The most distinctive residue at this site was a helical asparagine on the target, hydrogen bonded to the backbone of both CDR1 and CDR2 of the starting nanobody. The target was a DUF2524 family protein from Companilactobacillus, or possibly one domain of it. All structures and outcomes here were computed predictions, and none was checked by experiment.

Target sequence: MIVNEDVLAISRAVDQLSKVSEEIGRTTEQIENVEEEQYLATLQGIDDPTYQYQIDNLRCHRDDLDIDKSKARTDVYEKFEHYYS

Starting nanobody: QVQLVESGGGLVQAGGSLRLSCAASGRTSSIQVMGWFRQAPGKEREIVGAIFWRAGNTYYADSVRGRVTISRDYAQNTVYLQMNSLKPEDTAVYYCAAATQPLIGFISGPSKYDYWGQGTQVTVSS

Numbering is sequential along each chain and follows no antibody scheme. That target asparagine was Asn57, and its partners were binder Gln32, Arg54 and Ala55. Binder Phe52 lay against target Tyr53, Gln54 and Asn57, while in CDR3, Pro102, Ile104 and Ile107 covered a patch that included target Gln30, Val34, Glu37, Thr50 and Tyr51. The binder had its own Asn57, which rested on target Tyr53.

The variant combining phenylalanine 52 to glycine with asparagine 57 to tyrosine was predicted to bind far less tightly than the starting design. It could not be placed reliably on the target, so there were no new contacts to inspect. Glycine removed a ring that had covered part of the target helix, and tyrosine may have crowded target Tyr53, but their effects could not be separated.

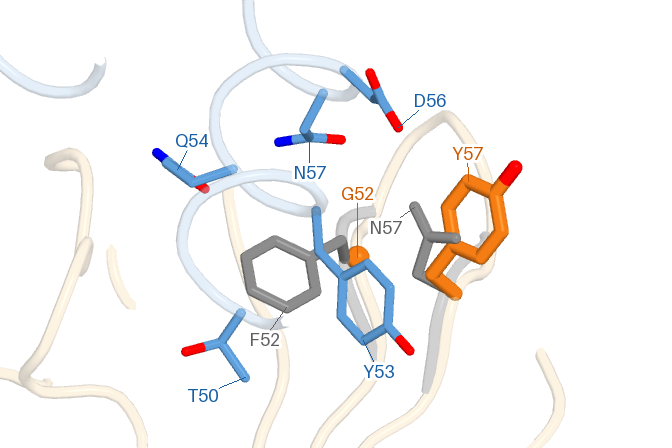
Phenylalanine 52 to glycine and asparagine 57 to tyrosine, laid onto the earlier pose, with old side chains in gray, new ones in orange and target Thr50, Tyr53, Gln54, Asp56 and Asn57 in blue. Here and below, any dashes link polar atoms that lie close in one sampled model; the discussion ignores those that don't recur across predictions.

With isoleucine 107 to leucine, the complex was expected to form about as readily as before. Isoleucine had rested against target Thr50, whereas leucine only grazed it, which suggested that this contact contributed little. The starting design remained the current lead.

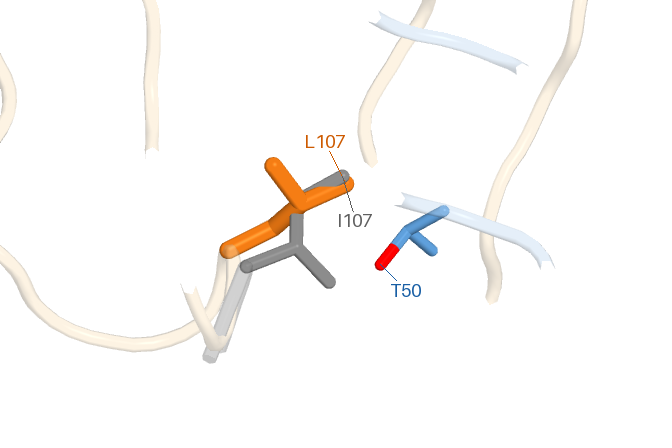
Isoleucine 107 to leucine beside target Thr50.

In silico, arginine 54 to tyrosine raised affinity. Tyrosine kept the backbone hydrogen bond to target Asn57, the packing against target Cys60 and His61, and the hydrogen bond to that histidine. It also packed against target Asn57, which gained hydrogen bonds to binder Gln32 and the backbone of binder Trp53. A rigid ring with a polar tip probably seated the loop better than flexible arginine had. This variant became the current lead.

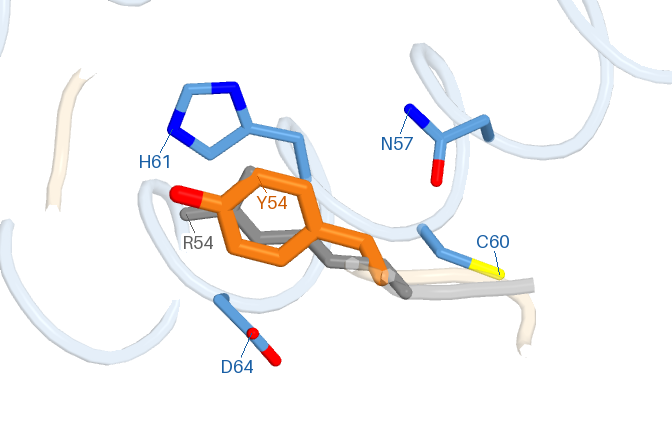
Arginine 54 to tyrosine among target Asn57, Cys60, His61 and Asp64.

Following tyrosine 54 to arginine and asparagine 57 to glycine, modelled binding was far weaker than the current lead's. Arginine formed a salt bridge with target Asp64 but lacked the hydrogen bonds to target Asn57 and His61. Glycine scarcely reached target Tyr53, and binder Ile104 came off target Tyr51. The loss exceeded the earlier gain from tyrosine, so glycine probably added to it.

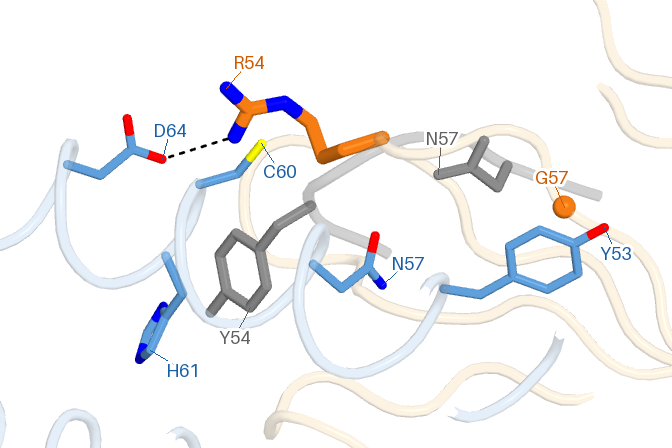
Tyrosine 54 to arginine and asparagine 57 to glycine, with target Tyr53, Asn57, His61 and Asp64.

Tyrosine 54 to arginine paired with alanine 99 to serine appeared detrimental to predicted binding. Neither residue at binder position 99 touched the target consistently. Arginine again paired with target Asp64, but target Asn57 lost the ring packing and extra hydrogen bonds that had come with tyrosine. The salt bridge was apparently a poor replacement for them.

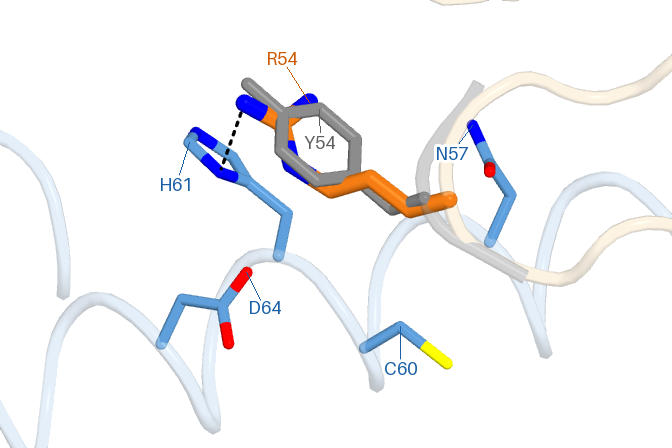
Tyrosine 54 to arginine near target Asn57, Cys60, His61 and Asp64.

Tyrosine 54 to threonine was expected to weaken binding greatly, and no dependable bound structure emerged. Threonine retained a hydroxyl, but its short, branched side chain probably could not span target Asn57, Cys60 and His61 as the ring had. Because this mutation came alone, it showed how sensitive the position was.

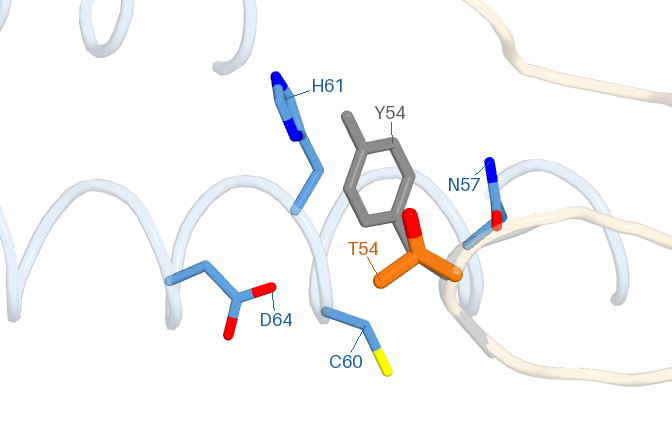
Tyrosine 54 to threonine, shown with target Asn57, Cys60, His61 and Asp64.

The variant carrying glutamine 32 to phenylalanine and isoleucine 104 to threonine was predicted to bind more tightly than the current lead. Phenylalanine kept the backbone hydrogen bond to target Asn57 and traded glutamine's side-chain hydrogen bonds for packing against target Leu58 and His61. Threonine still touched target Val34 and Tyr51 and gave target Glu37 a hydrogen bond that isoleucine's side chain could not offer. Binder Phe52 also reached target Thr50. Either mutation could have supplied the gain, and both were carried forward.

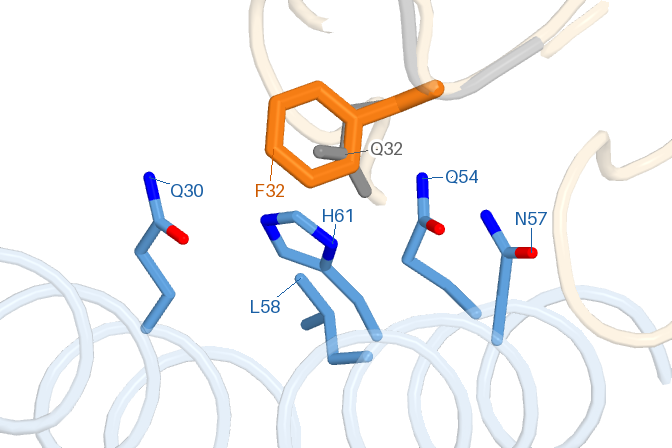
Glutamine 32 to phenylalanine, with target Gln30, Gln54, Asn57, Leu58 and His61.

With tyrosine 54 to tryptophan and asparagine 57 to leucine, the complex was expected to form far less readily. Tryptophan kept the hydrogen bonds but lost target Cys60, while leucine stayed on target Tyr53. Binder Phe32, Ala55 and Pro102 lost their packing against target His61, Asp56 and Leu58, respectively. The larger ring may have displaced the loops, although leucine could also have been responsible.

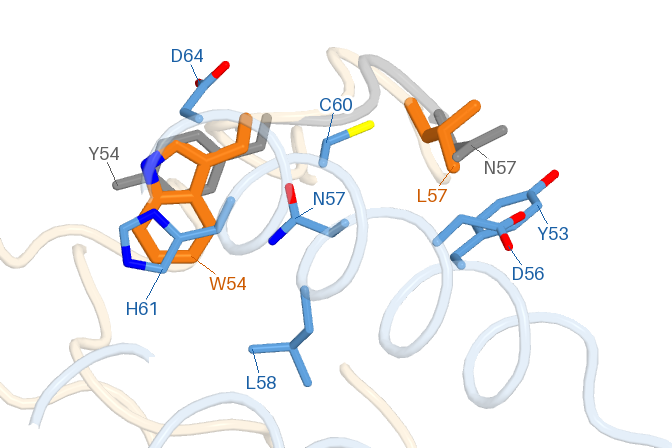
Tyrosine 54 to tryptophan and asparagine 57 to leucine, with target Tyr53, Asn57, Cys60 and His61.

In silico, proline 102 to asparagine with threonine 104 to asparagine lowered affinity sharply. Proline's packing against target Gln30, Gln54 and Leu58 gave way to a hydrogen bond to target Gln54. Binder Asn104 touched target Glu37 and made a backbone hydrogen bond with target Tyr51, but lost threonine's packing against target Val34 and Tyr51. Binder Phe52 and Trp53 lost contacts too. The new polar bonds probably did not repay the loss of nonpolar surface and of proline's rigidity.

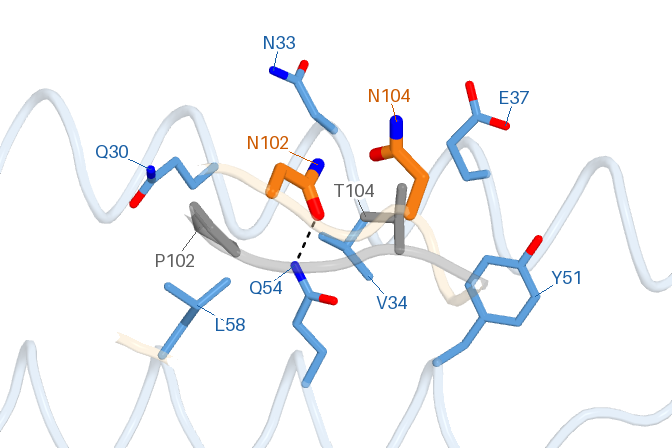
Proline 102 and threonine 104 each changed to asparagine, with target Gln30, Val34, Glu37, Tyr51, Gln54 and Leu58.

Following threonine 104 to serine, modelled binding was about as strong as before. Serine kept the hydrogen bond to target Glu37 and the contact with target Tyr51, but no longer reached target Val34. Threonine's methyl group therefore seemed dispensable, though with nothing gained, the current lead kept threonine.

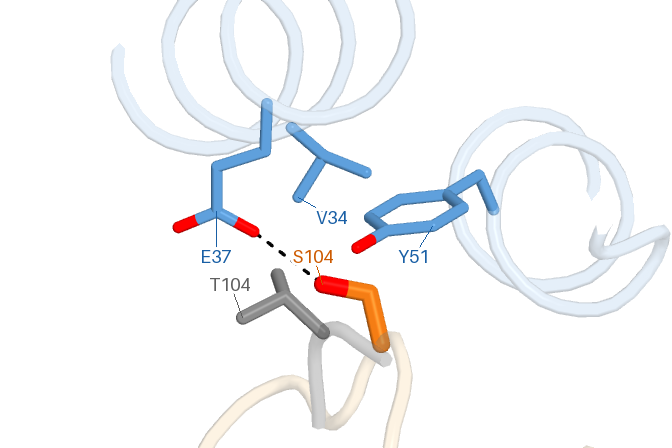
Threonine 104 to serine beside target Val34, Glu37 and Tyr51.

Phenylalanine 32 to leucine together with glycine 105 to threonine appeared beneficial to predicted binding. Leucine gave up target His61 but held target Leu58 and the backbone hydrogen bond to target Asn57. Where glycine had only brushed the surface, threonine packed against target Asp48 and Tyr51 and made a backbone hydrogen bond with target Thr50. Binder Thr104 left target Val34 and also bonded to target Thr50, while binder Pro102 exchanged target Gln30 and Leu58 for Val34. A better-seated CDR3 was a plausible cause, but neither mutation was tested alone. Both went into the current lead.

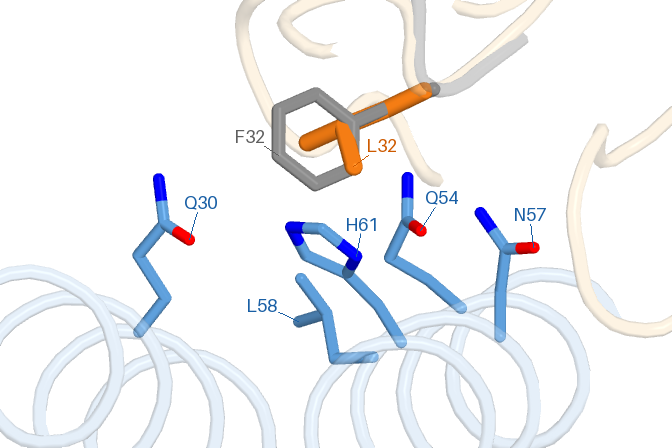
Phenylalanine 32 to leucine, with target Gln30, Gln54, Asn57, Leu58 and His61.

Tyrosine 54 to arginine with threonine 105 to glycine was expected to weaken binding greatly. Arginine once more gained the salt bridge to target Asp64 at the expense of packing against target Asn57, and glycine hardly met target Asp48, Thr50 or Tyr51. Binder Trp53 and Thr104 lost their backbone hydrogen bonds to the target. Both reversions probably contributed, since both loops lost contacts.

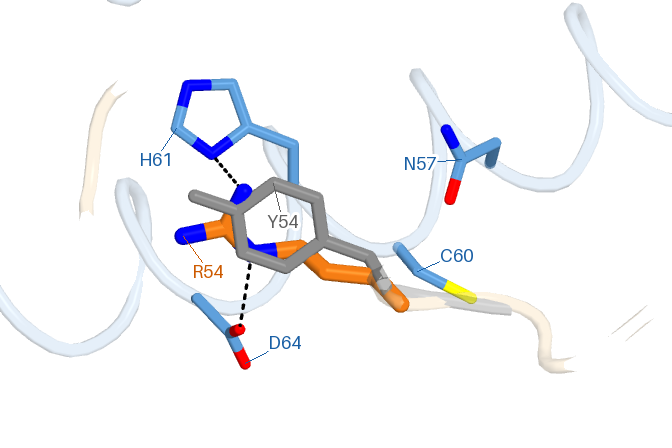
Tyrosine 54 to arginine alongside target Asn57, Cys60, His61 and Asp64.

The variant with phenylalanine 52 to leucine and asparagine 57 to aspartate was predicted to bind far less tightly than the current lead. Leucine held target Tyr53 and Asn57 but lost target Thr50 and Gln54, and aspartate made no lasting contact. New contacts elsewhere suggested a shifted binder, with its Arg27 now close to the similarly charged target Arg26. Reduced coverage of the helix and that repulsion may both have mattered.

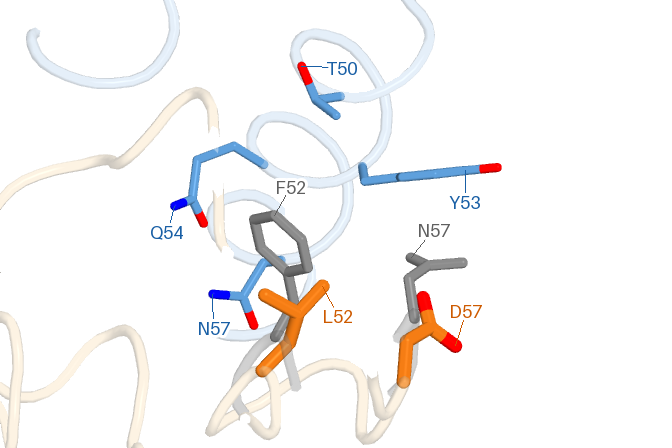
Phenylalanine 52 to leucine and asparagine 57 to aspartate, with target Thr50, Tyr53, Gln54 and Asn57.

With tyrosine 54 to serine and threonine 58 to serine, the complex was expected to form far less readily. Binder Ser54 still touched target Cys60 and His61, but lost the hydrogen bond to the histidine and the packing against target Asn57. Binder position 58 gave up only a glancing contact with target Tyr53, and binder Thr104 and Thr105 lost some packing. Given the earlier threonine result, removing the ring was the likelier cause.

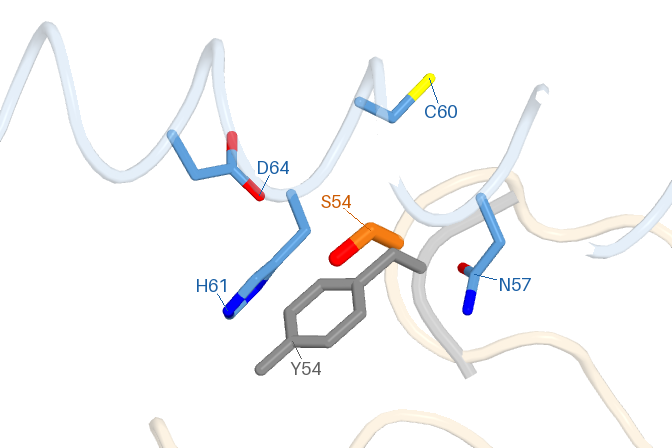
Tyrosine 54 to serine near target Asn57, Cys60, His61 and Asp64.

In silico, tyrosine 54 to aspartate with asparagine 57 to valine lowered affinity by a large margin and left no trustworthy pose. Aspartate removed the ring and would have put a negative charge in the neighbourhood of target Asp64, while branched valine may have fitted poorly against target Tyr53. Without contacts, both explanations remained guesses.

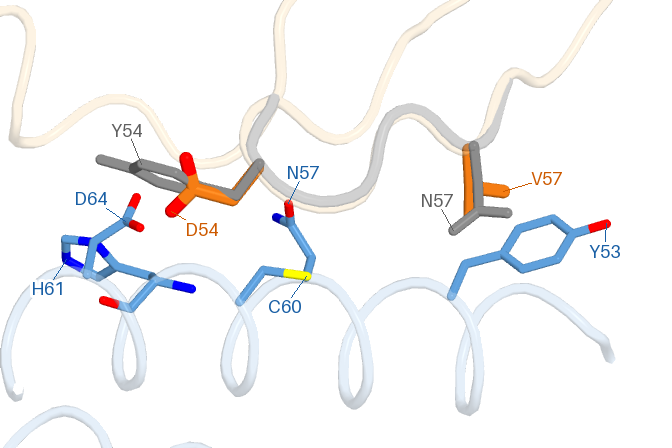
Tyrosine 54 to aspartate and asparagine 57 to valine, laid onto the earlier pose, with target Tyr53, Asn57, His61 and Asp64.

Following alanine 55 to proline, modelled binding was far weaker, and the binder found no convincing position on the target. Alanine had sat against target Asp56 and Asn57, with a backbone hydrogen bond to the latter. Proline lacks an amide hydrogen and restricts the backbone, so it probably broke that bond or distorted the turn.

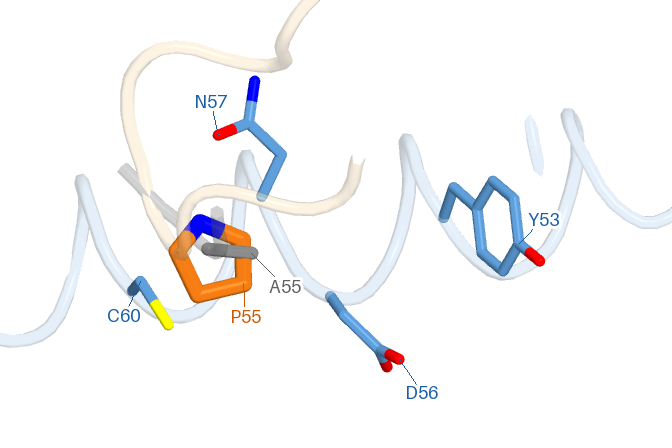
Alanine 55 to proline, laid onto the earlier pose, with target Tyr53, Asp56, Asn57 and Cys60.

Threonine 58 to tyrosine with threonine 104 to glutamate appeared highly detrimental to predicted binding, and the bound arrangement was uncertain. Binder Thr104 had fitted among target Thr50, Tyr51 and Gln54, where a long acidic side chain might have been crowded or repelled by nearby target Glu37. Binder Thr58 had only skimmed target Tyr53, but a bulky ring there could also have interfered.

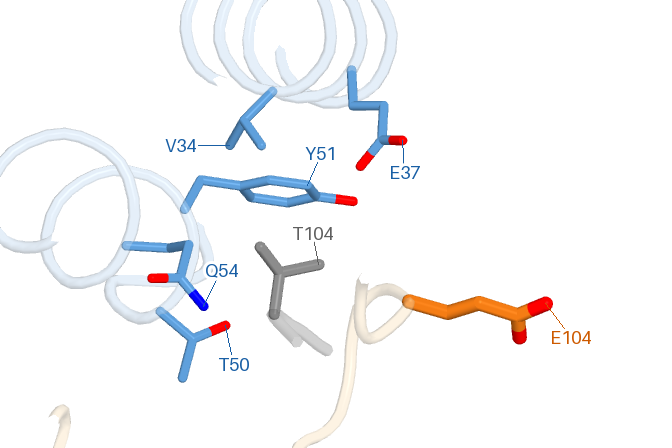
Threonine 104 to glutamate, laid onto the earlier pose, with target Val34, Glu37, Thr50, Tyr51 and Gln54.

Phenylalanine 52 to methionine with asparagine 57 to glutamate was expected to leave binding about as it was. Methionine lost target Thr50 but covered target Tyr53, Asn57 and, unlike leucine, Gln54. Glutamate packed against target Tyr53 and Asp56 despite sharing the latter's charge. These long, flexible side chains apparently preserved enough packing, but neither was adopted.

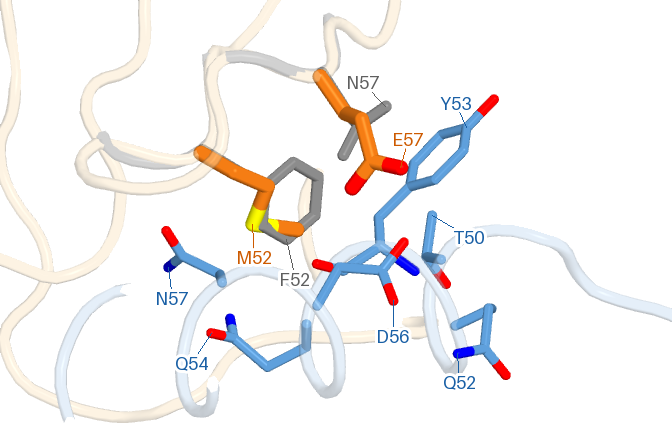
Phenylalanine 52 to methionine and asparagine 57 to glutamate, with target Thr50, Tyr53, Gln54, Asp56 and Asn57.

The best design overall carried glutamine 32 to leucine, arginine 54 to tyrosine, isoleucine 104 to threonine and glycine 105 to threonine. It was predicted to bind far better than the start, and its interface was modelled with confidence.

Final nanobody: QVQLVESGGGLVQAGGSLRLSCAASGRTSSILVMGWFRQAPGKEREIVGAIFWYAGNTYYADSVRGRVTISRDYAQNTVYLQMNSLKPEDTAVYYCAAATQPLTTFISGPSKYDYWGQGTQVTVSS

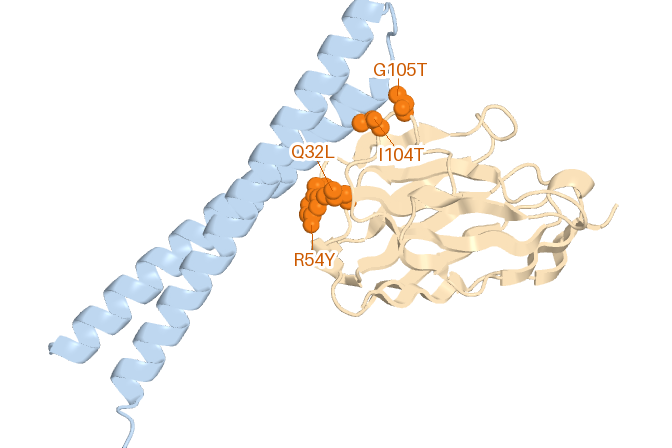
The whole final complex, with the target in pale blue, the binder in pale orange and side chains that differ from the start as orange spheres.

Overall, the predictions favored a binder that surrounded target Asn57 with backbone hydrogen bonds from positions 32, 53, 54 and 55. The clearest side-chain preference was tyrosine at binder position 54, lying across target Asn57, Cys60 and His61. Evidence from paired mutations supported leucine or phenylalanine at binder position 32 against target Leu58, and phenylalanine or methionine at binder position 52, with asparagine or glutamate, respectively, at binder position 57 against target Tyr53. In CDR3, the favored arrangement was Pro102, a small hydroxyl-bearing residue at 104 and Thr105, covering the region around target Thr50, Tyr51 and Gln54.

The predictions argued against proline at binder position 55, and against short side chains or arginine at binder position 54, even when arginine made a salt bridge. Binder Gly52, Leu52, Trp54, Asn102, Asn104 and Glu104 also looked worth avoiding, as did the other replacements tried at binder position 57, although each was seen only alongside a second mutation.